Side-chain replacements in a minibinder against an ArsR family regulator

A tryptophan stood out at this site, one helical turn from a pair of arginines and at the edge of a broad, largely nonpolar surface. It belonged to the target, an ArsR family transcriptional regulator from the TACK group of archaea.

Target sequence: MGDKDVWHYILPFPFETEKRRLIWSVLQSKVGKSLLMNMTLEGRTYQKDLINGTSYSNKSIIEYLKRMVSAGILEQGMERVATGKRKVRVRWYVPTNLGRWFILFLKPTEEIPPELVRKTIEEIFHVYASSIVEVSEEFGINIDVFREILNAEYNKTKKETAGRLASFHEKKPAS

Starting sequence of the 64-residue binder: DRRARRGFLRAMRAFLLADDQLPGETGGEYRRRGVSAYLRATHAFLVFLFARYAATRRDRRRRQ

Structure prediction before any mutation:
């Protein structure tokens, strides 16, 4: 296979230019950001609740929800709900892994429990480590090279951060 | 932290706005710069997450 490469993408970011541009358009939009901040991280968020919970027009809300689904930020579904004598179709959305990471980025610090942040860090490292192991086995690359690069980048970033700040925001480690 | 947040936005923008394969660019070169931009964005996101984690623990201590 001439398209096998040692570099597999680890996060659920799409490579397609069209999808990357859709993601960018959402992140630059007050409507897009407001909708993401009003999503639950777990479970369904119903379209009617988003419409009622924001001050933007229905047309704008629906347009950006469609963009987010097309971009791989959200998944959508439908269900029929009895309303008196009639059944109506209600549309719901759930974030993908990518969507959850953007929601975590956008939400204020006080709304996010530390445990969830820690879990997200662990998920990223797990995906990254799994991809490195897979690449090493598939192409016969020495895994220690990847480990050395990661450690060097960590130490470099640590030195750069300490030198820039002069003061230290957090001196105590997590217990 | 505003610095970590800005770093992630910059790296994410670079990844999301990266060009398609350029004229004269090999497939390997294209994938390498794409993977590089992706890894920079991932690293910046991890830095942001660590900064946020530290901030949430600092807020807890102040309230105690």

The starting design met the target with two helices. Helix 1 ran from the target's F105 to that tryptophan, W24, and its last residues formed backbone hydrogen bonds with the target's R20 and R21. Helix 2 ran from the target's W7 and L11, past I124 and I121, to the region around T109 and P114.

All structures here were computed, so every effect on binding is a prediction and none is a measurement. Each design made one replacement in the running best, which was initially the starting design.

1. R13→K shortened a basic side chain in helix 1 that lay against the target's W24. Predicted binding was essentially unchanged, and the replacement was not kept. Lysine touched the same ring, probably because it offers a hydrocarbon stem much as arginine does.

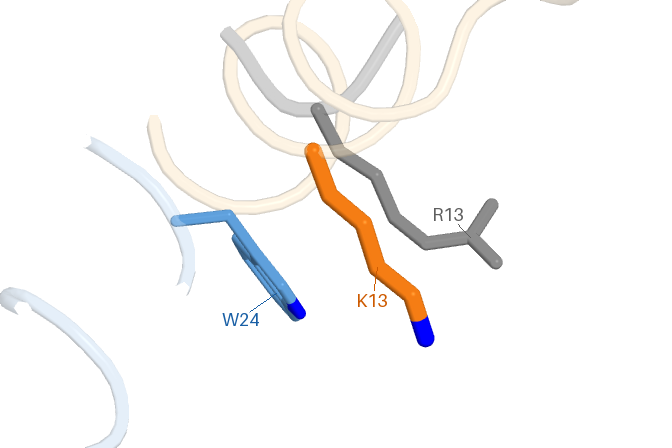
The binder's R13→K beside the target's W24, with the old side chain in gray, the new one in orange and the target residue in blue. Dashes in these pictures mark polar contacts in a single prediction; the text goes by what most predictions agree on, which may be fewer bonds.

2. F50→L exchanged an aromatic ring in helix 2, in contact with the target's I121, for a smaller aliphatic group. This made no real difference to predicted binding, so F50 stayed. Leucine still reached I121, suggesting that this nonpolar contact did not require a ring.

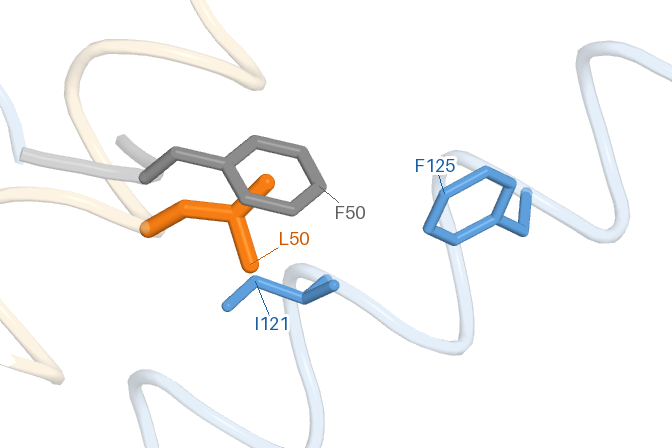
F50→L in the binder, with the target's I121 and F125.

3. V35→I added a carbon to the helix 2 residue that rested on the target's W7. Predicted binding held level, and valine was retained. Isoleucine met the same tryptophan, and its extra bulk found no new partner.

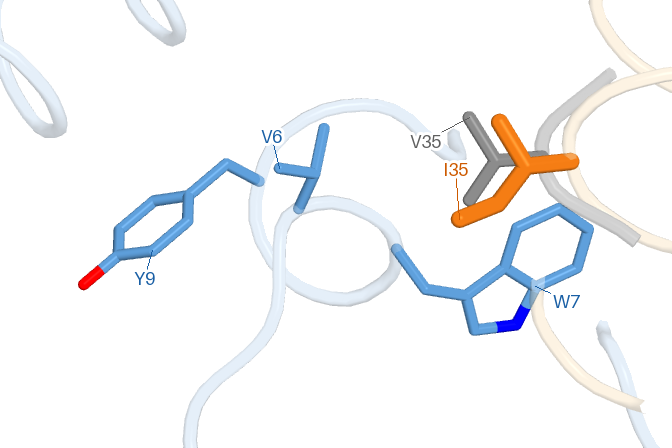
V35→I shown with the target's V6, W7 and Y9.

4. G34→L placed a side chain at a helix 2 position that had no consistent contact with the target. Predicted binding was much stronger, and this design became the running best. The leucine lay against the target's F15, which the binder's V35 now touched as well, and the backbone of the binder's A18 gained a hydrogen bond to the target's R21. Covering an aromatic loop residue probably supplied much of the gain, although replacing a flexible glycine may also have steadied the helix.

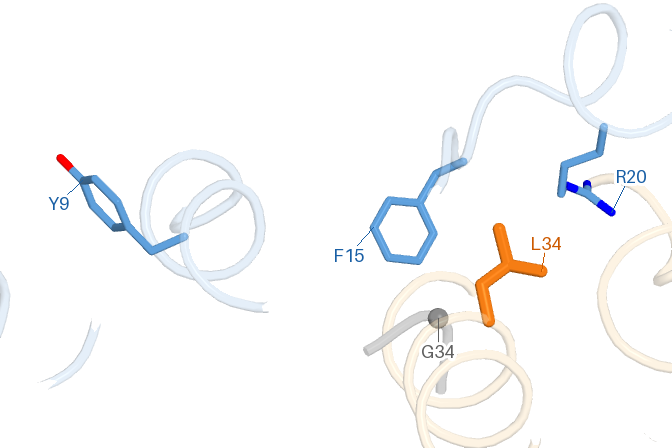
G34→L shown with the target's Y9, F15 and R20.

5. R13→M removed the charge from the helix 1 side chain lying on the target's W24. With predicted binding about equal to that of the running best, arginine stayed. Methionine preserved the tryptophan contact, and the binder's M12 reached the target's L27. Since arginine, lysine and methionine served alike, the charge here seemed to matter little.

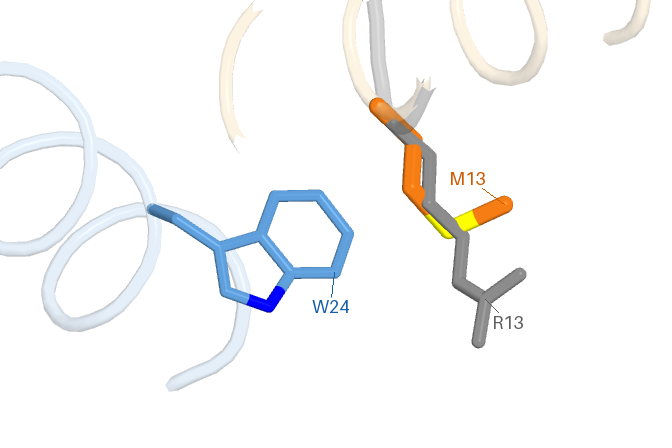
R13→M next to the target's W24.

6. R63→A trimmed a residue near the end of helix 2 that only grazed the target's E110. Predicted binding hardly moved, and the replacement was set aside. Alanine made no lasting contact. The binder's R60 gained a salt bridge to the target's E115 but left P113, and the binder's R57 left the target's P114. The long side chain at position 63 apparently contributed little overall.

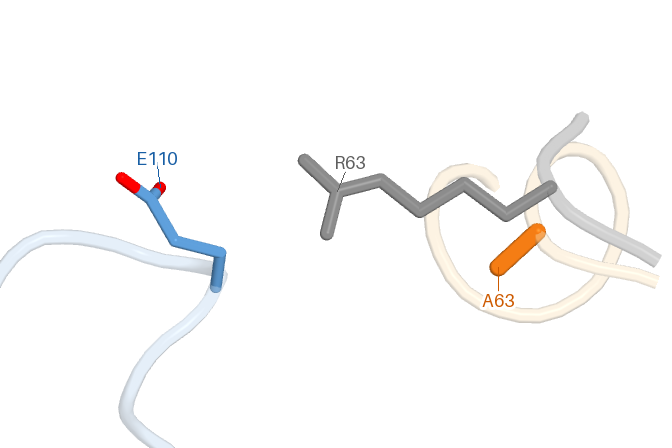
R63→A shown with the target's E110.

7. L34→R put a charged side chain in place of the helix 2 leucine that covered the target's F15. The result was much weaker predicted binding, and L34 was kept. The binder could not be placed reliably on the target, so no new contacts could be assigned. Arginine was plausibly a poor cover for the ring, and its charge may have been repelled by the target's nearby R20.

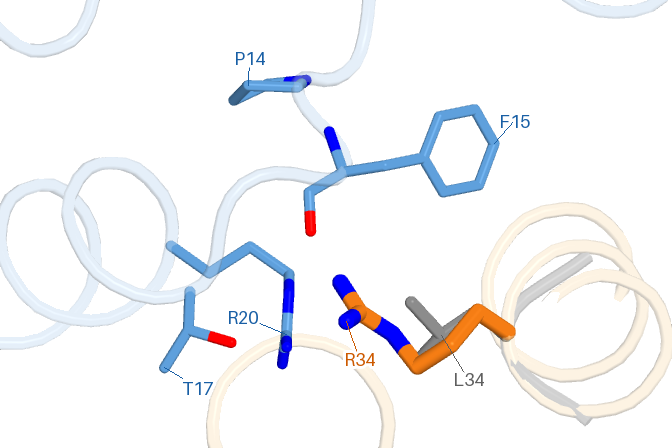
L34→R, with the variant laid onto the earlier design's pose beside the target's P14, F15, T17 and R20.

8. L16→K changed a leucine near the end of helix 1 that nestled among the target's R20, I23 and W24 while its backbone hydrogen-bonded to R20 and R21. Predicted binding became far weaker, and the running best stood. The modeled complex was too uncertain to show where the lysine went. A likely cost was bringing a positive charge into a nonpolar niche bordered by arginines.

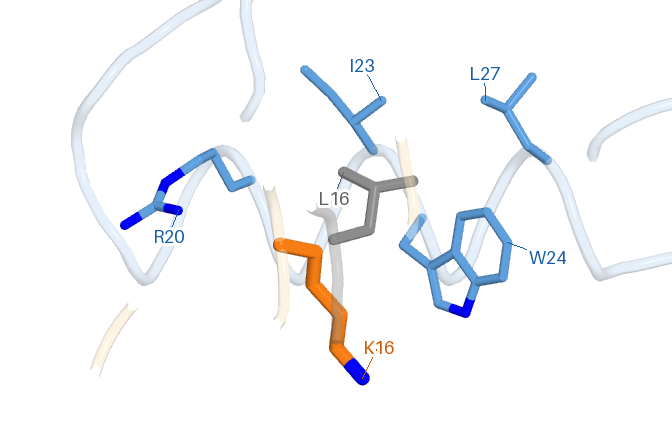
L16→K among the target's R20, I23, W24 and L27.

9. R52→L replaced a helix 2 arginine that touched the target's V117 and hydrogen-bonded to the backbone of L104 and K107. Predicted binding was stronger, so L52 joined L34 in the running best. Leucine gave up those hydrogen bonds and fitted among the target's L104, T109, I112 and V117, while the binder's R5 gained hydrogen bonds to the target's T109 and the K107 backbone. This mostly nonpolar hollow appeared to suit leucine, with R5 perhaps making up for some of the lost polar contact.

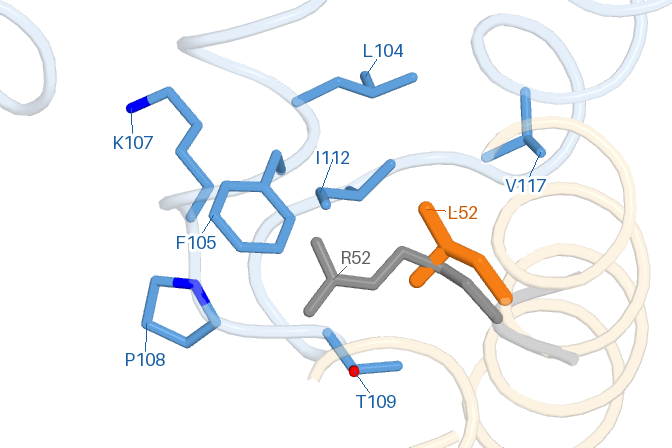
R52→L with target residues including L104, K107, T109, I112 and V117.

10. F48→D substituted a small acid for a helix 2 ring that leaned on the target's F105. Predicted binding came out about the same, and F48 remained. Aspartate still touched F105, and the binder's F45 and L49 now did too, although its M12 and Y38 lost some contacts. Compensation by neighbors may explain why so large a chemical change was tolerated.

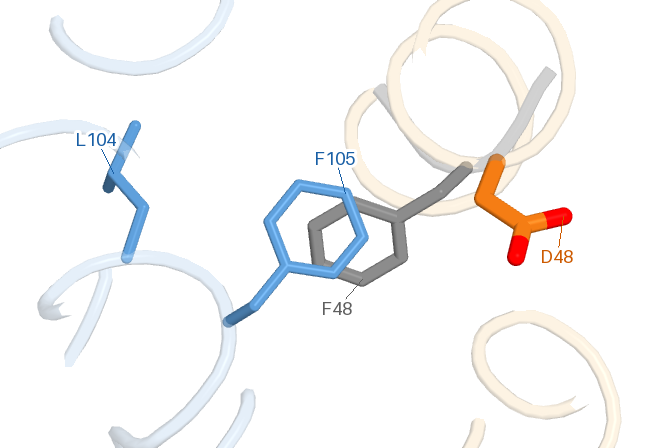
F48→D beside the target's L104 and F105.

11. F15→R altered the binder's own F15, in helix 1, which lay against the target's F13, F15 and R20 and made a backbone hydrogen bond to R20. Predicted binding was much weaker, and the replacement was dropped. Arginine kept the F13 contact and that hydrogen bond, and added one to the backbone of the target's P14. However, it lost the target's F15 and brought its positive charge close to R20. Repulsion and poorer aromatic packing probably outweighed the added bond.

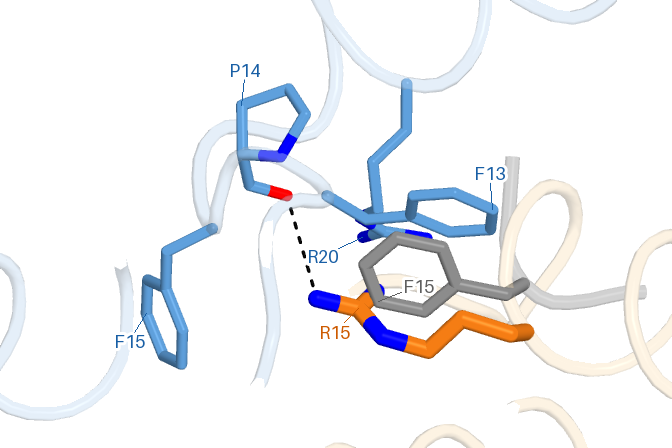
The binder's F15→R with the target's F13, P14, F15 and R20.

12. F8→I put a beta-branched side chain in helix 1 where a ring had spanned the target's F13 and F105. This weakened predicted binding, so F8 was retained. Isoleucine reached only F105. Elsewhere, the binder's R5 lost its hydrogen bond to the target's T109, and the binder's M12 parted from the target's L27. The branch close to the backbone may have changed how the helix sat.

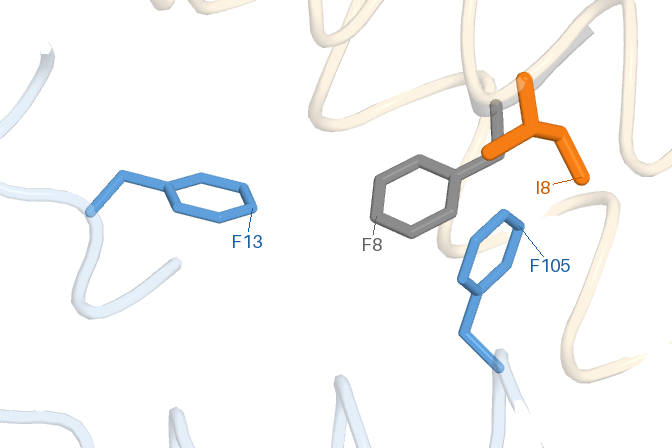
F8→I shown with the target's F13 and F105.

13. F8→L replaced the same ring, between the target's F13 and F105, with a side chain that branches farther out. Predicted binding matched that of the running best, which kept F8. Leucine also lost F13, so that loss alone could not explain the isoleucine result. Here the binder's R5 and M12 held their contacts, and M12 also reached the target's F105. Leucine's shape and greater ease in a helix were the likely difference.

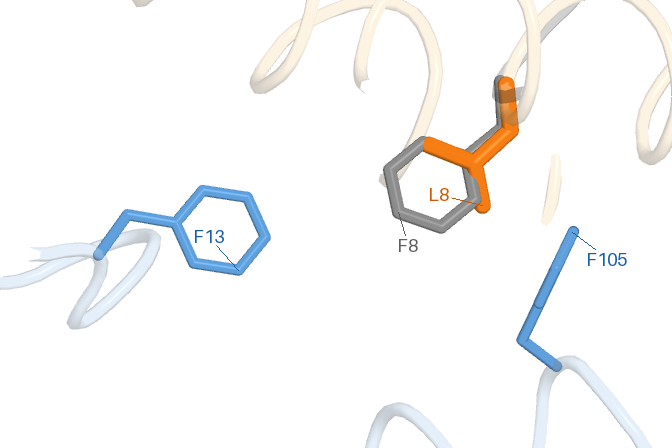
F8→L shown with the target's F13 and F105.

14. L34→I swapped the helix 2 leucine on the target's F15 for its isomer. No appreciable change in predicted binding followed, and leucine stayed. Isoleucine covered the same ring. Set beside the glycine and arginine results, this suggested that position 34 needed nonpolar bulk but allowed some freedom of shape.

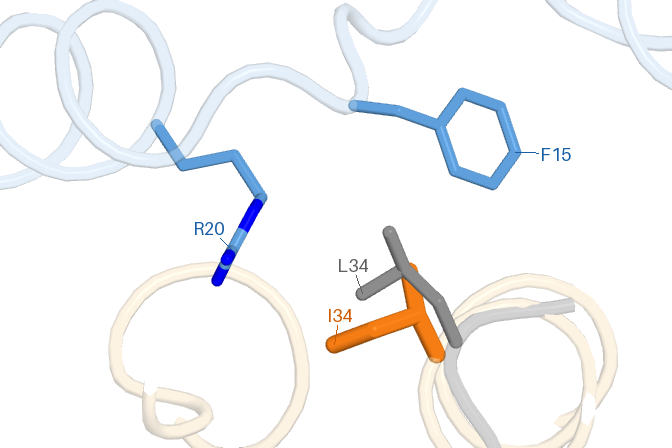
L34→I next to the target's F15 and R20.

15. L52→P introduced proline into helix 2 where leucine contacted the target's L104, T109, I112 and V117. Predicted binding was weaker, and L52 was kept. Proline had no stable contact with the target, and the neighboring Y53 of the binder came away from the target's P114 and R118. Besides vacating the hollow, proline may have distorted the helix, since it lacks a backbone hydrogen-bond donor.

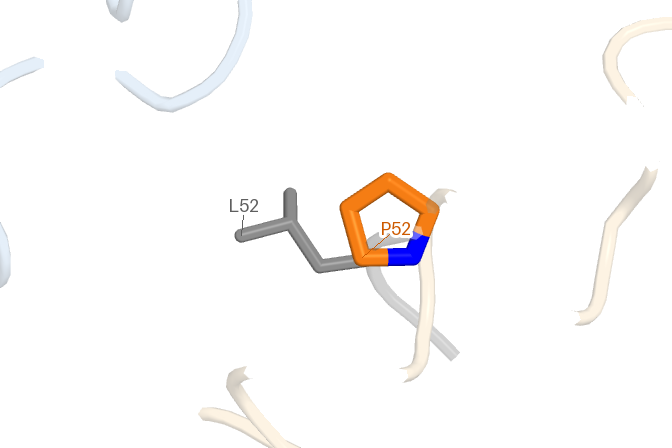
L52→P, with the old binder laid onto the new pose and no target residue near enough to be drawn.

16. L9→M gave a longer, more flexible side chain to the helix 1 position between the target's W24 and F105. The design was on a par with the running best in predicted binding and was not carried forward. Methionine touched both rings, apparently serving as an equivalent nonpolar filler.

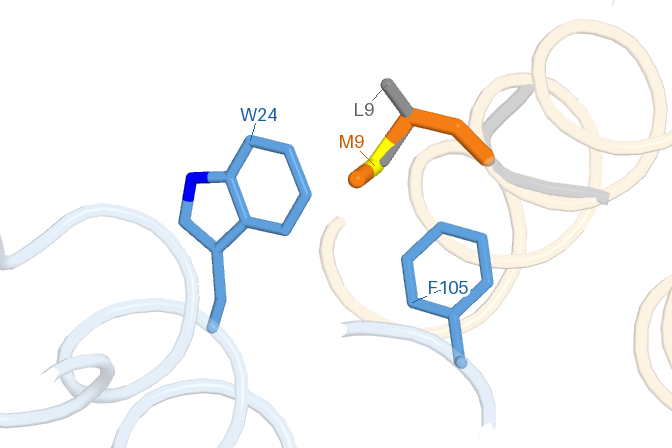
L9→M with the target's W24 and F105.

17. L16→E brought an acid to the helix 1 position that sat against the target's R20, I23 and W24, with backbone bonds to R20 and R21. Predicted binding was far weaker, leaving leucine in place. No dependable arrangement of the complex emerged. As lysine had fared similarly, the likely problem was burying a charge of either sign, even with target arginines nearby.

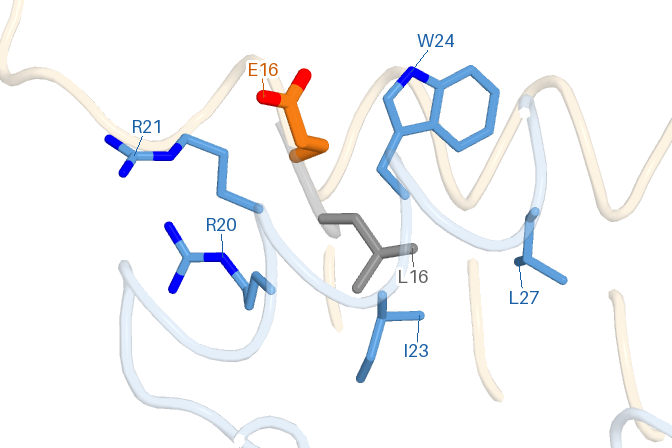
L16→E among the target's R20, R21, I23, W24 and L27.

18. D59→L replaced an acid late in helix 2 that made only glancing contact with the target's E110. Predicted binding strengthened, and the running best now carried L59 along with L34 and L52. Leucine settled against the target's T109 and E110. It probably covered the nonpolar parts of those residues, and removing a negative charge near the glutamate may also have helped.

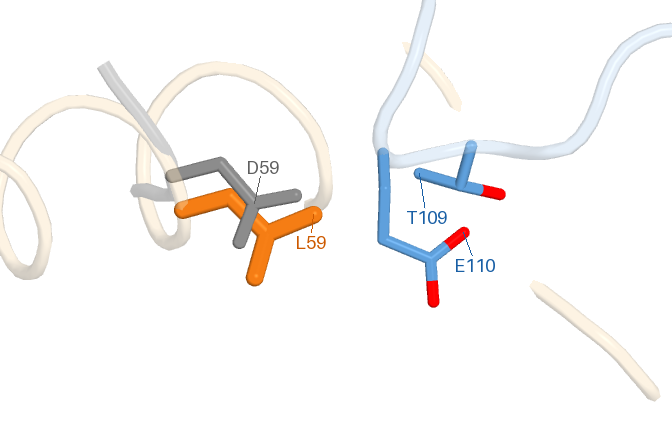
D59→L beside the target's T109 and E110.

19. L16→R placed a long basic side chain in helix 1 where leucine met the target's R20, I23 and W24 and bonded through its backbone to R20 and R21. Predicted binding was much weaker, and the replacement was not adopted. Arginine retained only the W24 contact, and the backbone hydrogen bonds were gone. In line with the lysine and glutamate results, a nonpolar side chain seemed necessary to seat this end of the helix.

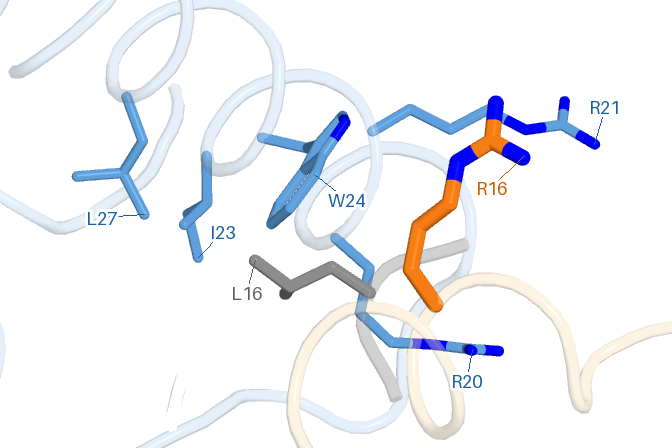
L16→R among the target's R20, R21, I23, W24 and L27.

The best design overall was design 18, which combined G34→L, R52→L and D59→L. Its predicted binding was much stronger than that of the starting design, and its interface was modeled with confidence.

Final sequence: DRRARRGFLRAMRAFLLADDQLPGETGGEYRRRLVSAYLRATHAFLVFLFALYAATRRLRRRRQ

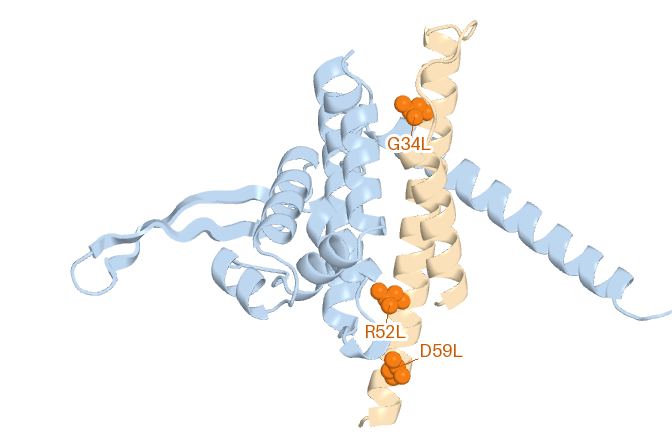
The whole final complex, with the target in pale blue, the binder in pale orange and the side chains that differ from the start as orange spheres.

The predictions favored nonpolar side chains around the target's F13, F15, I23 and W24. Binder position 16 did best with leucine against I23 and W24, its backbone hydrogen-bonded to the target's R20 and R21. Binder position 15 favored phenylalanine over arginine beside the target's aromatic loop, and position 34 favored leucine or isoleucine over the target's F15. Farther along helix 2, leucine was preferred at position 52, among the target's L104, T109, I112 and V117, and at position 59, against its T109 and E110. Binder position 8, beside the target's F105, accepted phenylalanine or leucine.

Binder positions 9, 13, 35, 48, 50 and 63 tolerated the replacements tried without gaining from them. Other binder residues at the interface, including R5, Y38, F45 and Y53, were never varied, so their importance remained open. The predictions argued against isoleucine at position 8, proline or arginine at 52, and glycine at 34. Above all, they disfavored charge near the target's R20: every charged side chain tried at binder positions 15, 16 and 34 made predicted binding much weaker.